# Changing a nanobody against the class D tetracycline repressor

Target, tetracycline repressor protein class D from Corynebacterium: MQLTREDIITTAVKLLNTYGFADMTMRRIATTLGVVPGALYWHVANKQALIAEIAASFITHLDGASTLELVANLRKILLAHRDGAELVTAALSQADSPTWTHLTEKFAEALRETGADDSARRIAAETLVHLVLGTTVMDQNRAQLEALTKTSTDDDAAQSTSSSNEATLADSSLLQGAEIIIAGVRQFTP

Starting nanobody: EVQLVESGGGLVQPGGSLTLSCAASGFTFSENHFAWYRQAPGKKRELVAGIATDGSTGYMDSVKGRFTISRDNAKNSVYLQMNSLRAEDTAVYYCARVIVSDDDGFRLVDSWGQGTLVTVSS

Backbone model:
């Protein structure tokens, strides 16, 4: 069988969305592809490398004309996949992550409008990325915990309404937090 | 005693071809994964191609379409057919027995051959 790295990434993302990050294992990927687990390691050195490639593919599509647009769009990217924020956080925690560098450079560039010096913009960019990751991880975990405590047809209707309202409030709180950071960084002009 | 013995290296012109062979002994060949690695002077040893117990193969990007790894379980041998050779393919090539975790682990070379030199030069 001629296996490709793209086949592995595509399958891993499918398993992520179906079963979650903890169950996206090299063994399950191999079983789904119909190969022995050893065959995966010709294409990726380890699971950490695979996770890094997946996160890079998610972040490739990040765009935004302003800092607040980048915040909102990054959150959208993370929410597009089950456990997406957890996966991206794990990838960005690796030493010398190119995806971390790319991501923080995008935010630092958008922060040029603040007039702040390079050092302040770099720190603010990192702070904003941490804010989006942290809030999104907590929101995804909270939603999973709420799903575990609800059963029955009647509860499904109530849960859907409640979840929509909580997501709306969380988005507003995230954007207000980002505005606080942006306002603060304006104080660090030369 | 695990033994991997490479042969088939040599001097070849750019665009030429070589076939490397690796004779294995001292273990049950069919139950093991194998790979070819290479090391150019001053560089780290790198995976070139691998072949799993089920025959599944993988290649580094720069050799895809030019190199073919194969195994013959009846002859306890692994082969690397190298076509369209380029100067950057110059290296010592190593046959390796590879252990991989069934879980979220890593690739580990258990045993190395002594290497065979491939030189691509006019």

The site is largely helical, spanning target residues 34 to 47 along with R5, M26 and R27. Initially, binder H33, A35, L47 and V98 surround target W42, CDR2 meets target V36 and A39, and CDR3 reaches target R27, Y41 and K47.

All structures and outcomes here are computed predictions, with no binding measured. Each mutant changes the binder and is compared with the template, the best design so far. Numbering is sequential, not an antibody scheme.

## D54L

Problem: Is D54L a weaker or stronger partner for the target?

Solution: Far weaker, the prediction suggests. In CDR2, D54 rests against target V36 and hydrogen-bonds to its backbone. Leucine's side chain cannot make that bond, which may explain why no reliable complex emerges.

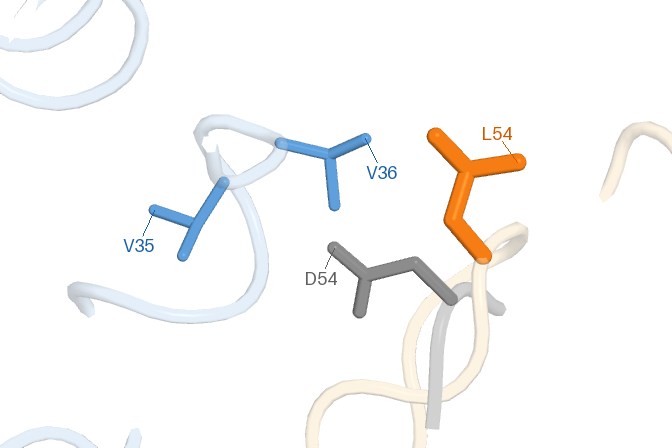
D54L beside target V35 and V36, with the old side chain gray, the new one orange and target residues blue. Throughout, dashed lines are the polar contacts of just the one model drawn; a bond that most other predictions lack is treated as absent in the text.

## G105E

Problem: How does G105E affect the favourability of binding?

Solution: Predicted favourability goes up. This CDR3 position keeps its backbone hydrogen bond to target Y41 and adds packing and a backbone-to-backbone bond with target K47, whose positive charge plausibly suits glutamate. Nearby, binder R107 gains a bond to target V44, while binder D103 loses its salt bridge with target R27. This mutant becomes the template.

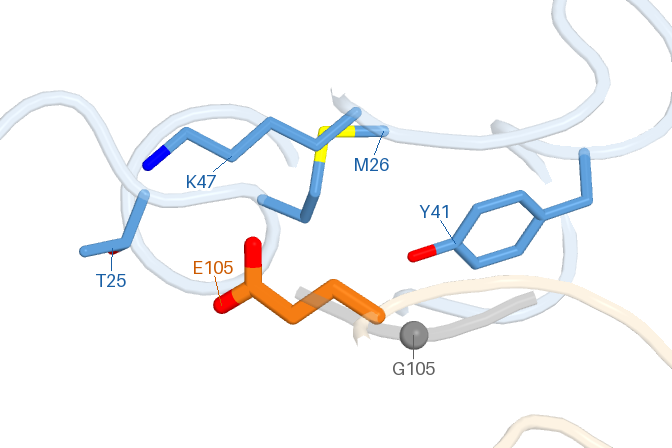
G105E with target T25, M26, Y41 and K47.

## G50H

Problem: Does G50H hurt binding?

Solution: Yes, predicted binding suffers badly. G50 in CDR2 only grazes target W42, and with histidine the nanobody finds no convincing placement. There may be no room for a ring.

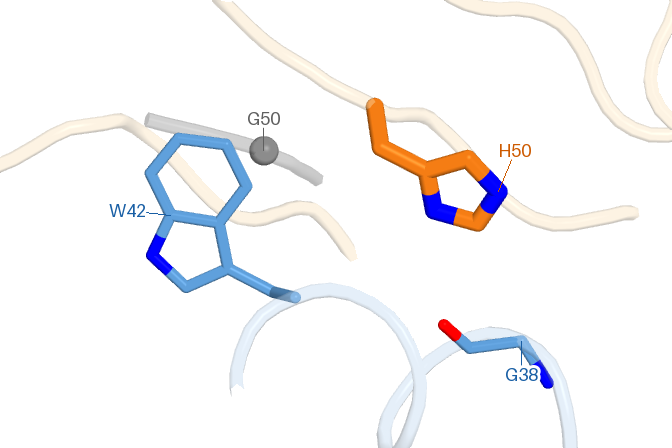
G50H with target G38 and W42.

## G50S and E105V

Problem: Is binding enhanced by G50S with E105V?

Solution: No, it is predicted to be greatly diminished, with no dependable binding mode. Serine may crowd target W42, and valine may disrupt glutamate's contacts with target Y41 and K47. Either change could be responsible.

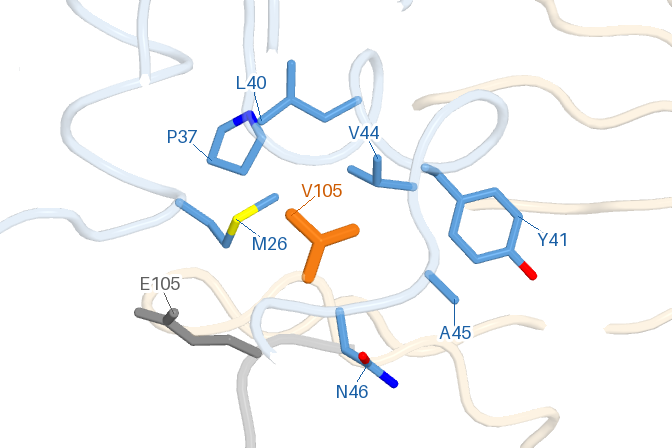
E105V amid target residues including M26, Y41 and N46.

## I51R

Problem: Would skipping I51R mean missing a better binder?

Solution: No, modelled binding declines sharply and the docking becomes uncertain. I51 in CDR2 hardly meets target W42, so contacts explain little. A charge at this usually buried position might disturb the fold.

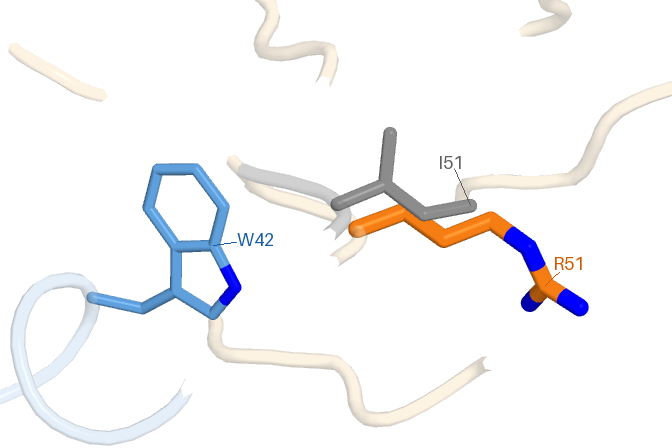
I51R near target W42.

## G50Y and F106R

Problem: Do G50Y and F106R make a weaker or stronger partner?

Solution: Much weaker, by prediction, with no trustworthy complex. Tyrosine adds bulk near target W42, while arginine replaces a CDR3 ring lying against target N46. Their effects cannot be separated, though every mutant replacing G50 has fared poorly.

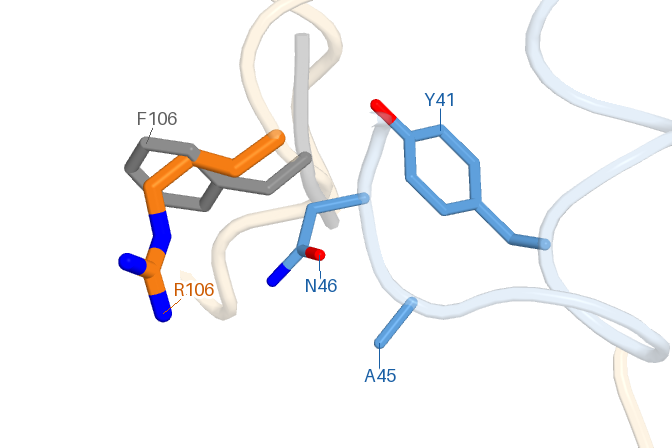
F106R with target Y41, A45 and N46.

## F34Y and E105M

Problem: What do F34Y and E105M do to the favourability of binding?

Solution: It goes down in the model. Either ring at CDR1 position 34 only skims target W42. Methionine loses glutamate's backbone bonds to target Y41 and K47, a plausible but unisolated cause, even as binder D102 gains a salt bridge with target R27.

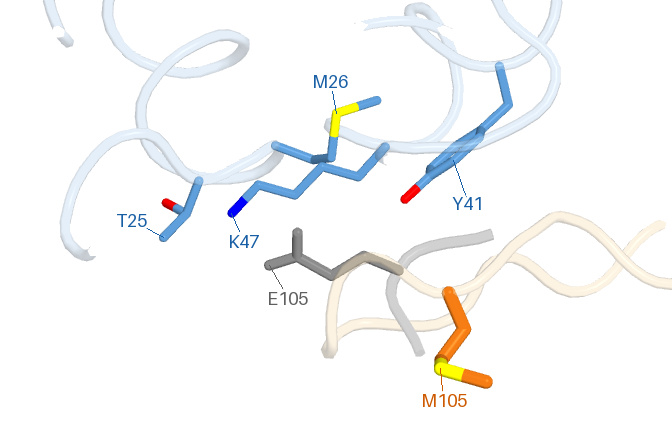
E105M with target T25, M26, Y41 and K47.

## Y59L and E105D

Problem: Does combining Y59L and E105D hurt binding?

Solution: Yes, computed binding suffers. CDR2 position 59 has no lasting target contact before or after. Aspartate keeps glutamate's charge but loses the bonds to target Y41 and K47, suggesting that length matters, although Y59L could contribute indirectly.

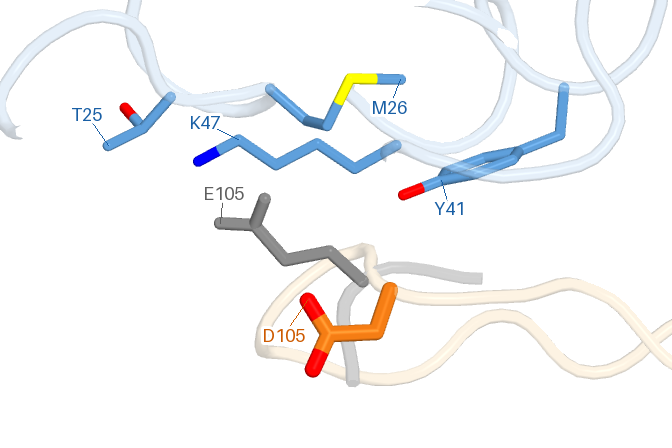
E105D with target T25, M26, Y41 and K47.

## I51L and V98M

Problem: Do I51L and V98M enhance binding?

Solution: No, predicted binding is severely diminished, leaving no clear docking arrangement. V98 in CDR3 presses against target W42, which binder I51 only brushes. Both changes stay hydrophobic, so altered shape at either position may be the trouble.

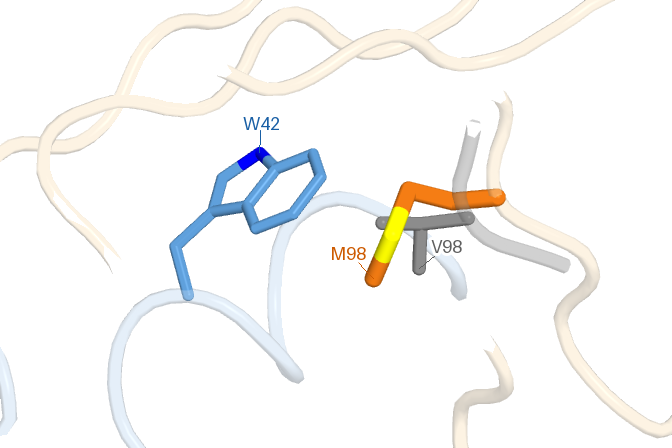
V98M beside target W42.

## G58A

Problem: Would leaving out G58A mean overlooking a better binder?

Solution: No, expected binding falls steeply, and no credible complex forms. G58 in CDR2 lies at the fringe of target W42 and H43. A methyl group may crowd them, or the backbone may need glycine's flexibility.

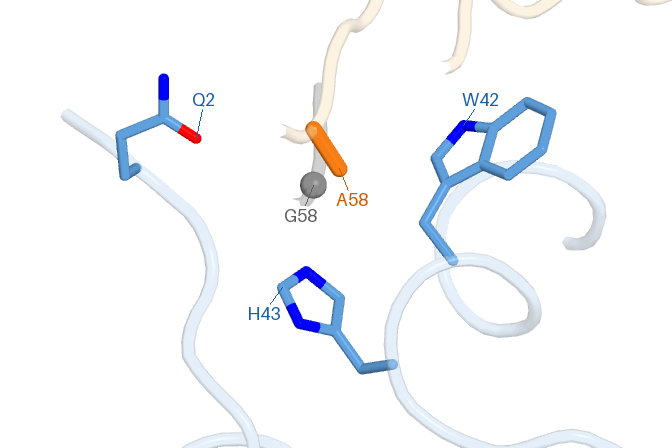
G58A with target Q2, W42 and H43.

## A52W

Problem: Is A52W a weaker or stronger partner?

Solution: Far weaker, it appears from the model. A52 in CDR2 nestles against target A39 and W42. Tryptophan probably overfills this space, and the nanobody can no longer be placed reliably.

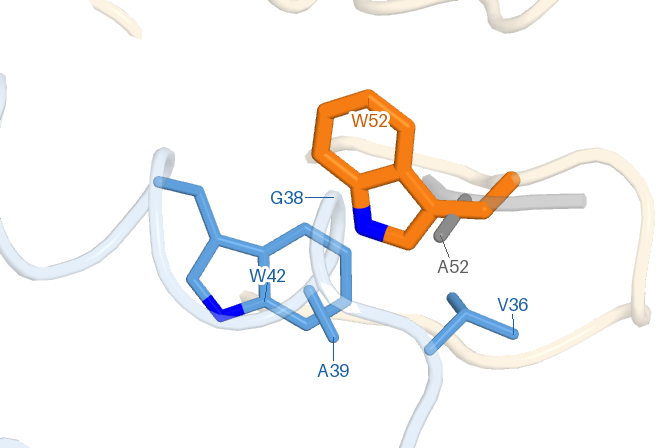
A52W with target V36, G38, A39 and W42.

## D54F

Problem: How does the favourability of binding respond to D54F?

Solution: It drops greatly in the prediction, with no well-defined complex. Like leucine, phenylalanine cannot reproduce aspartate's hydrogen bond to the backbone of target V36. Hydrophobic bulk seems a poor substitute for that polar contact.

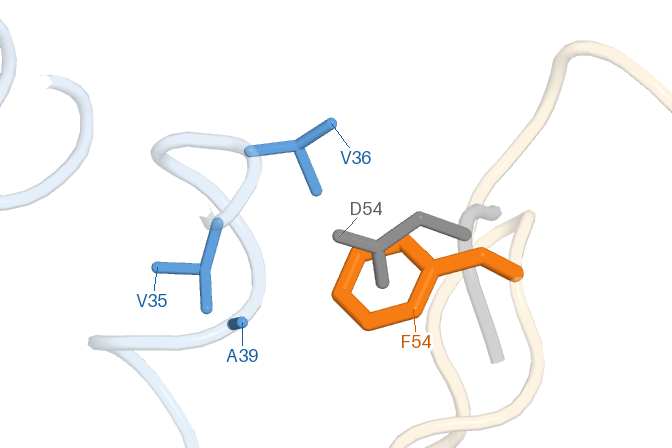
D54F with target V35, V36 and A39.

## F34M and R107N

Problem: Does pairing F34M with R107N hurt binding?

Solution: No, it is predicted to help. Binder position 34 remains marginal to target W42. In CDR3, asparagine still touches target Y41 but gives up arginine's bonds to the target backbone at Y41 and V44. The contacts do not explain the gain, and neither change can take sole credit. Both enter the template.

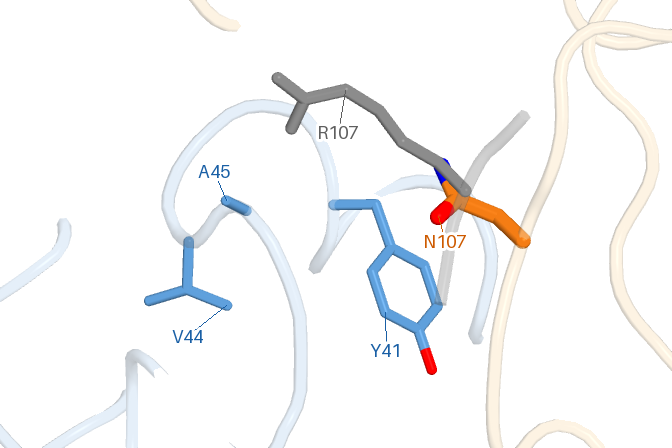
R107N with target Y41, V44 and A45.

## F106Q and N107Q

Problem: Is binding enhanced by F106Q with N107Q?

Solution: No, modelled binding is essentially unaltered. Binder position 106 keeps its backbone bond to target Y41, and position 107 still leans on that tyrosine. The template stays.

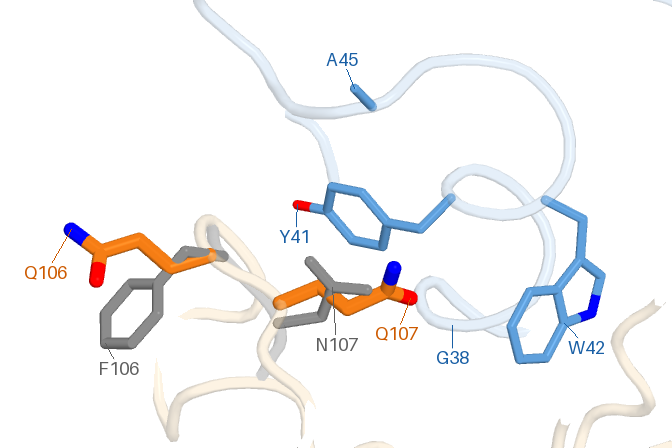
N107Q and F106Q with target G38, Y41, W42 and A45.

## F106Q

Problem: Would passing over F106Q alone mean missing a better binder?

Solution: Yes, it is predicted to bind better. Position 106 trades its backbone bond to target Y41 for contact with target N46, a polar neighbour that may suit glutamine. Binder N107 also settles against target G38. Comparison with the previous mutant suggests that the longer Q107 cancels the benefit. F106Q joins the template.

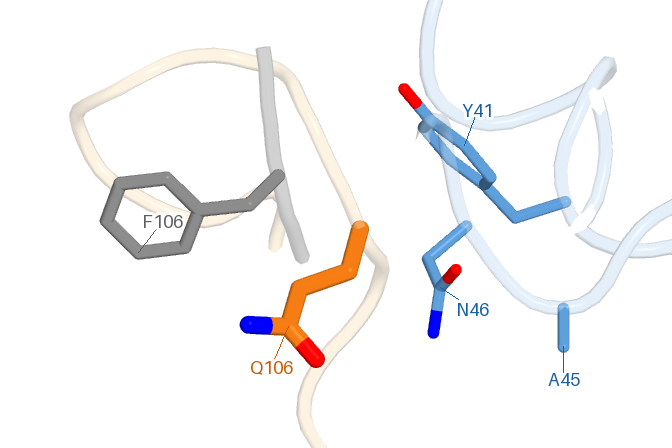
F106Q with target Y41, A45 and N46.

## D104G and N107R

Problem: Do D104G and N107R give a weaker or stronger partner?

Solution: Much weaker, according to the prediction. Glycine removes the salt bridge that D104 in CDR3 now makes with target R27. Arginine exchanges contacts with target G38 for bonds to target Y41 and A45, while binder E105 loses its bond to target Y41. The missing charge pair may matter, but neither change is isolated.

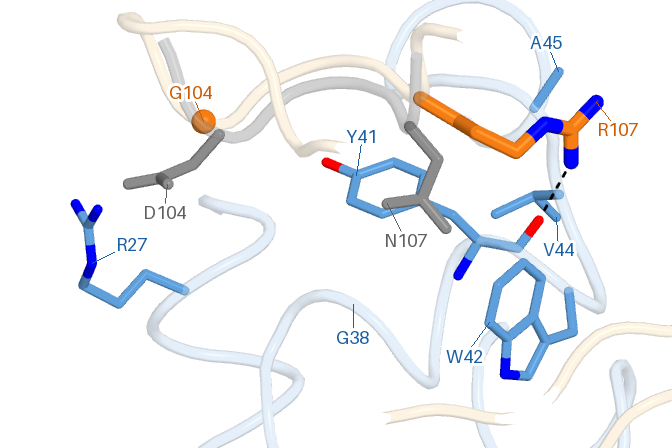
N107R and D104G with target residues including R27, G38, Y41 and A45.

## What the target wants from a binder

The best design carries F34M, G105E, F106Q and R107N, and is predicted to bind far better than the start, with a confidently modelled interface.

Final nanobody: EVQLVESGGGLVQPGGSLTLSCAASGFTFSENHMAWYRQAPGKKRELVAGIATDGSTGYMDSVKGRFTISRDNAKNSVYLQMNSLRAEDTAVYYCARVIVSDDDEQNLVDSWGQGTLVTVSS

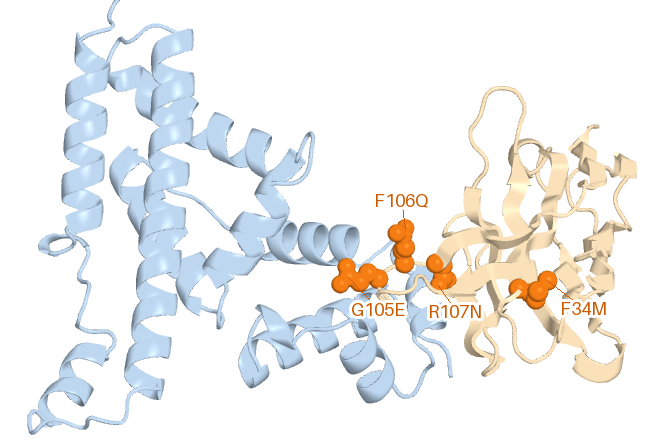
The whole final complex, with the target pale blue, the binder pale orange and changed side chains as orange spheres.

The predictions favour a snug, largely hydrophobic cradle for target W42, built from binder H33, A35, L47, A52 and V98. Beside it, binder D54 offers a polar side chain to the backbone of target V36, and the backbone of binder S56 bonds to target W42.

In CDR3, they favour acidic D104 and E105 forming salt bridges with target R27 and K47 respectively, while both backbones hold target Y41. Neutral amides follow, with binder Q106 against target N46 and binder N107 against target G38 and Y41.

They disfavour added bulk at binder G50, A52 and G58, hydrophobic replacements for D54, and arginine at I51. Replacing binder V98, D104 or E105 also looks unfavourable, though that evidence comes from paired changes.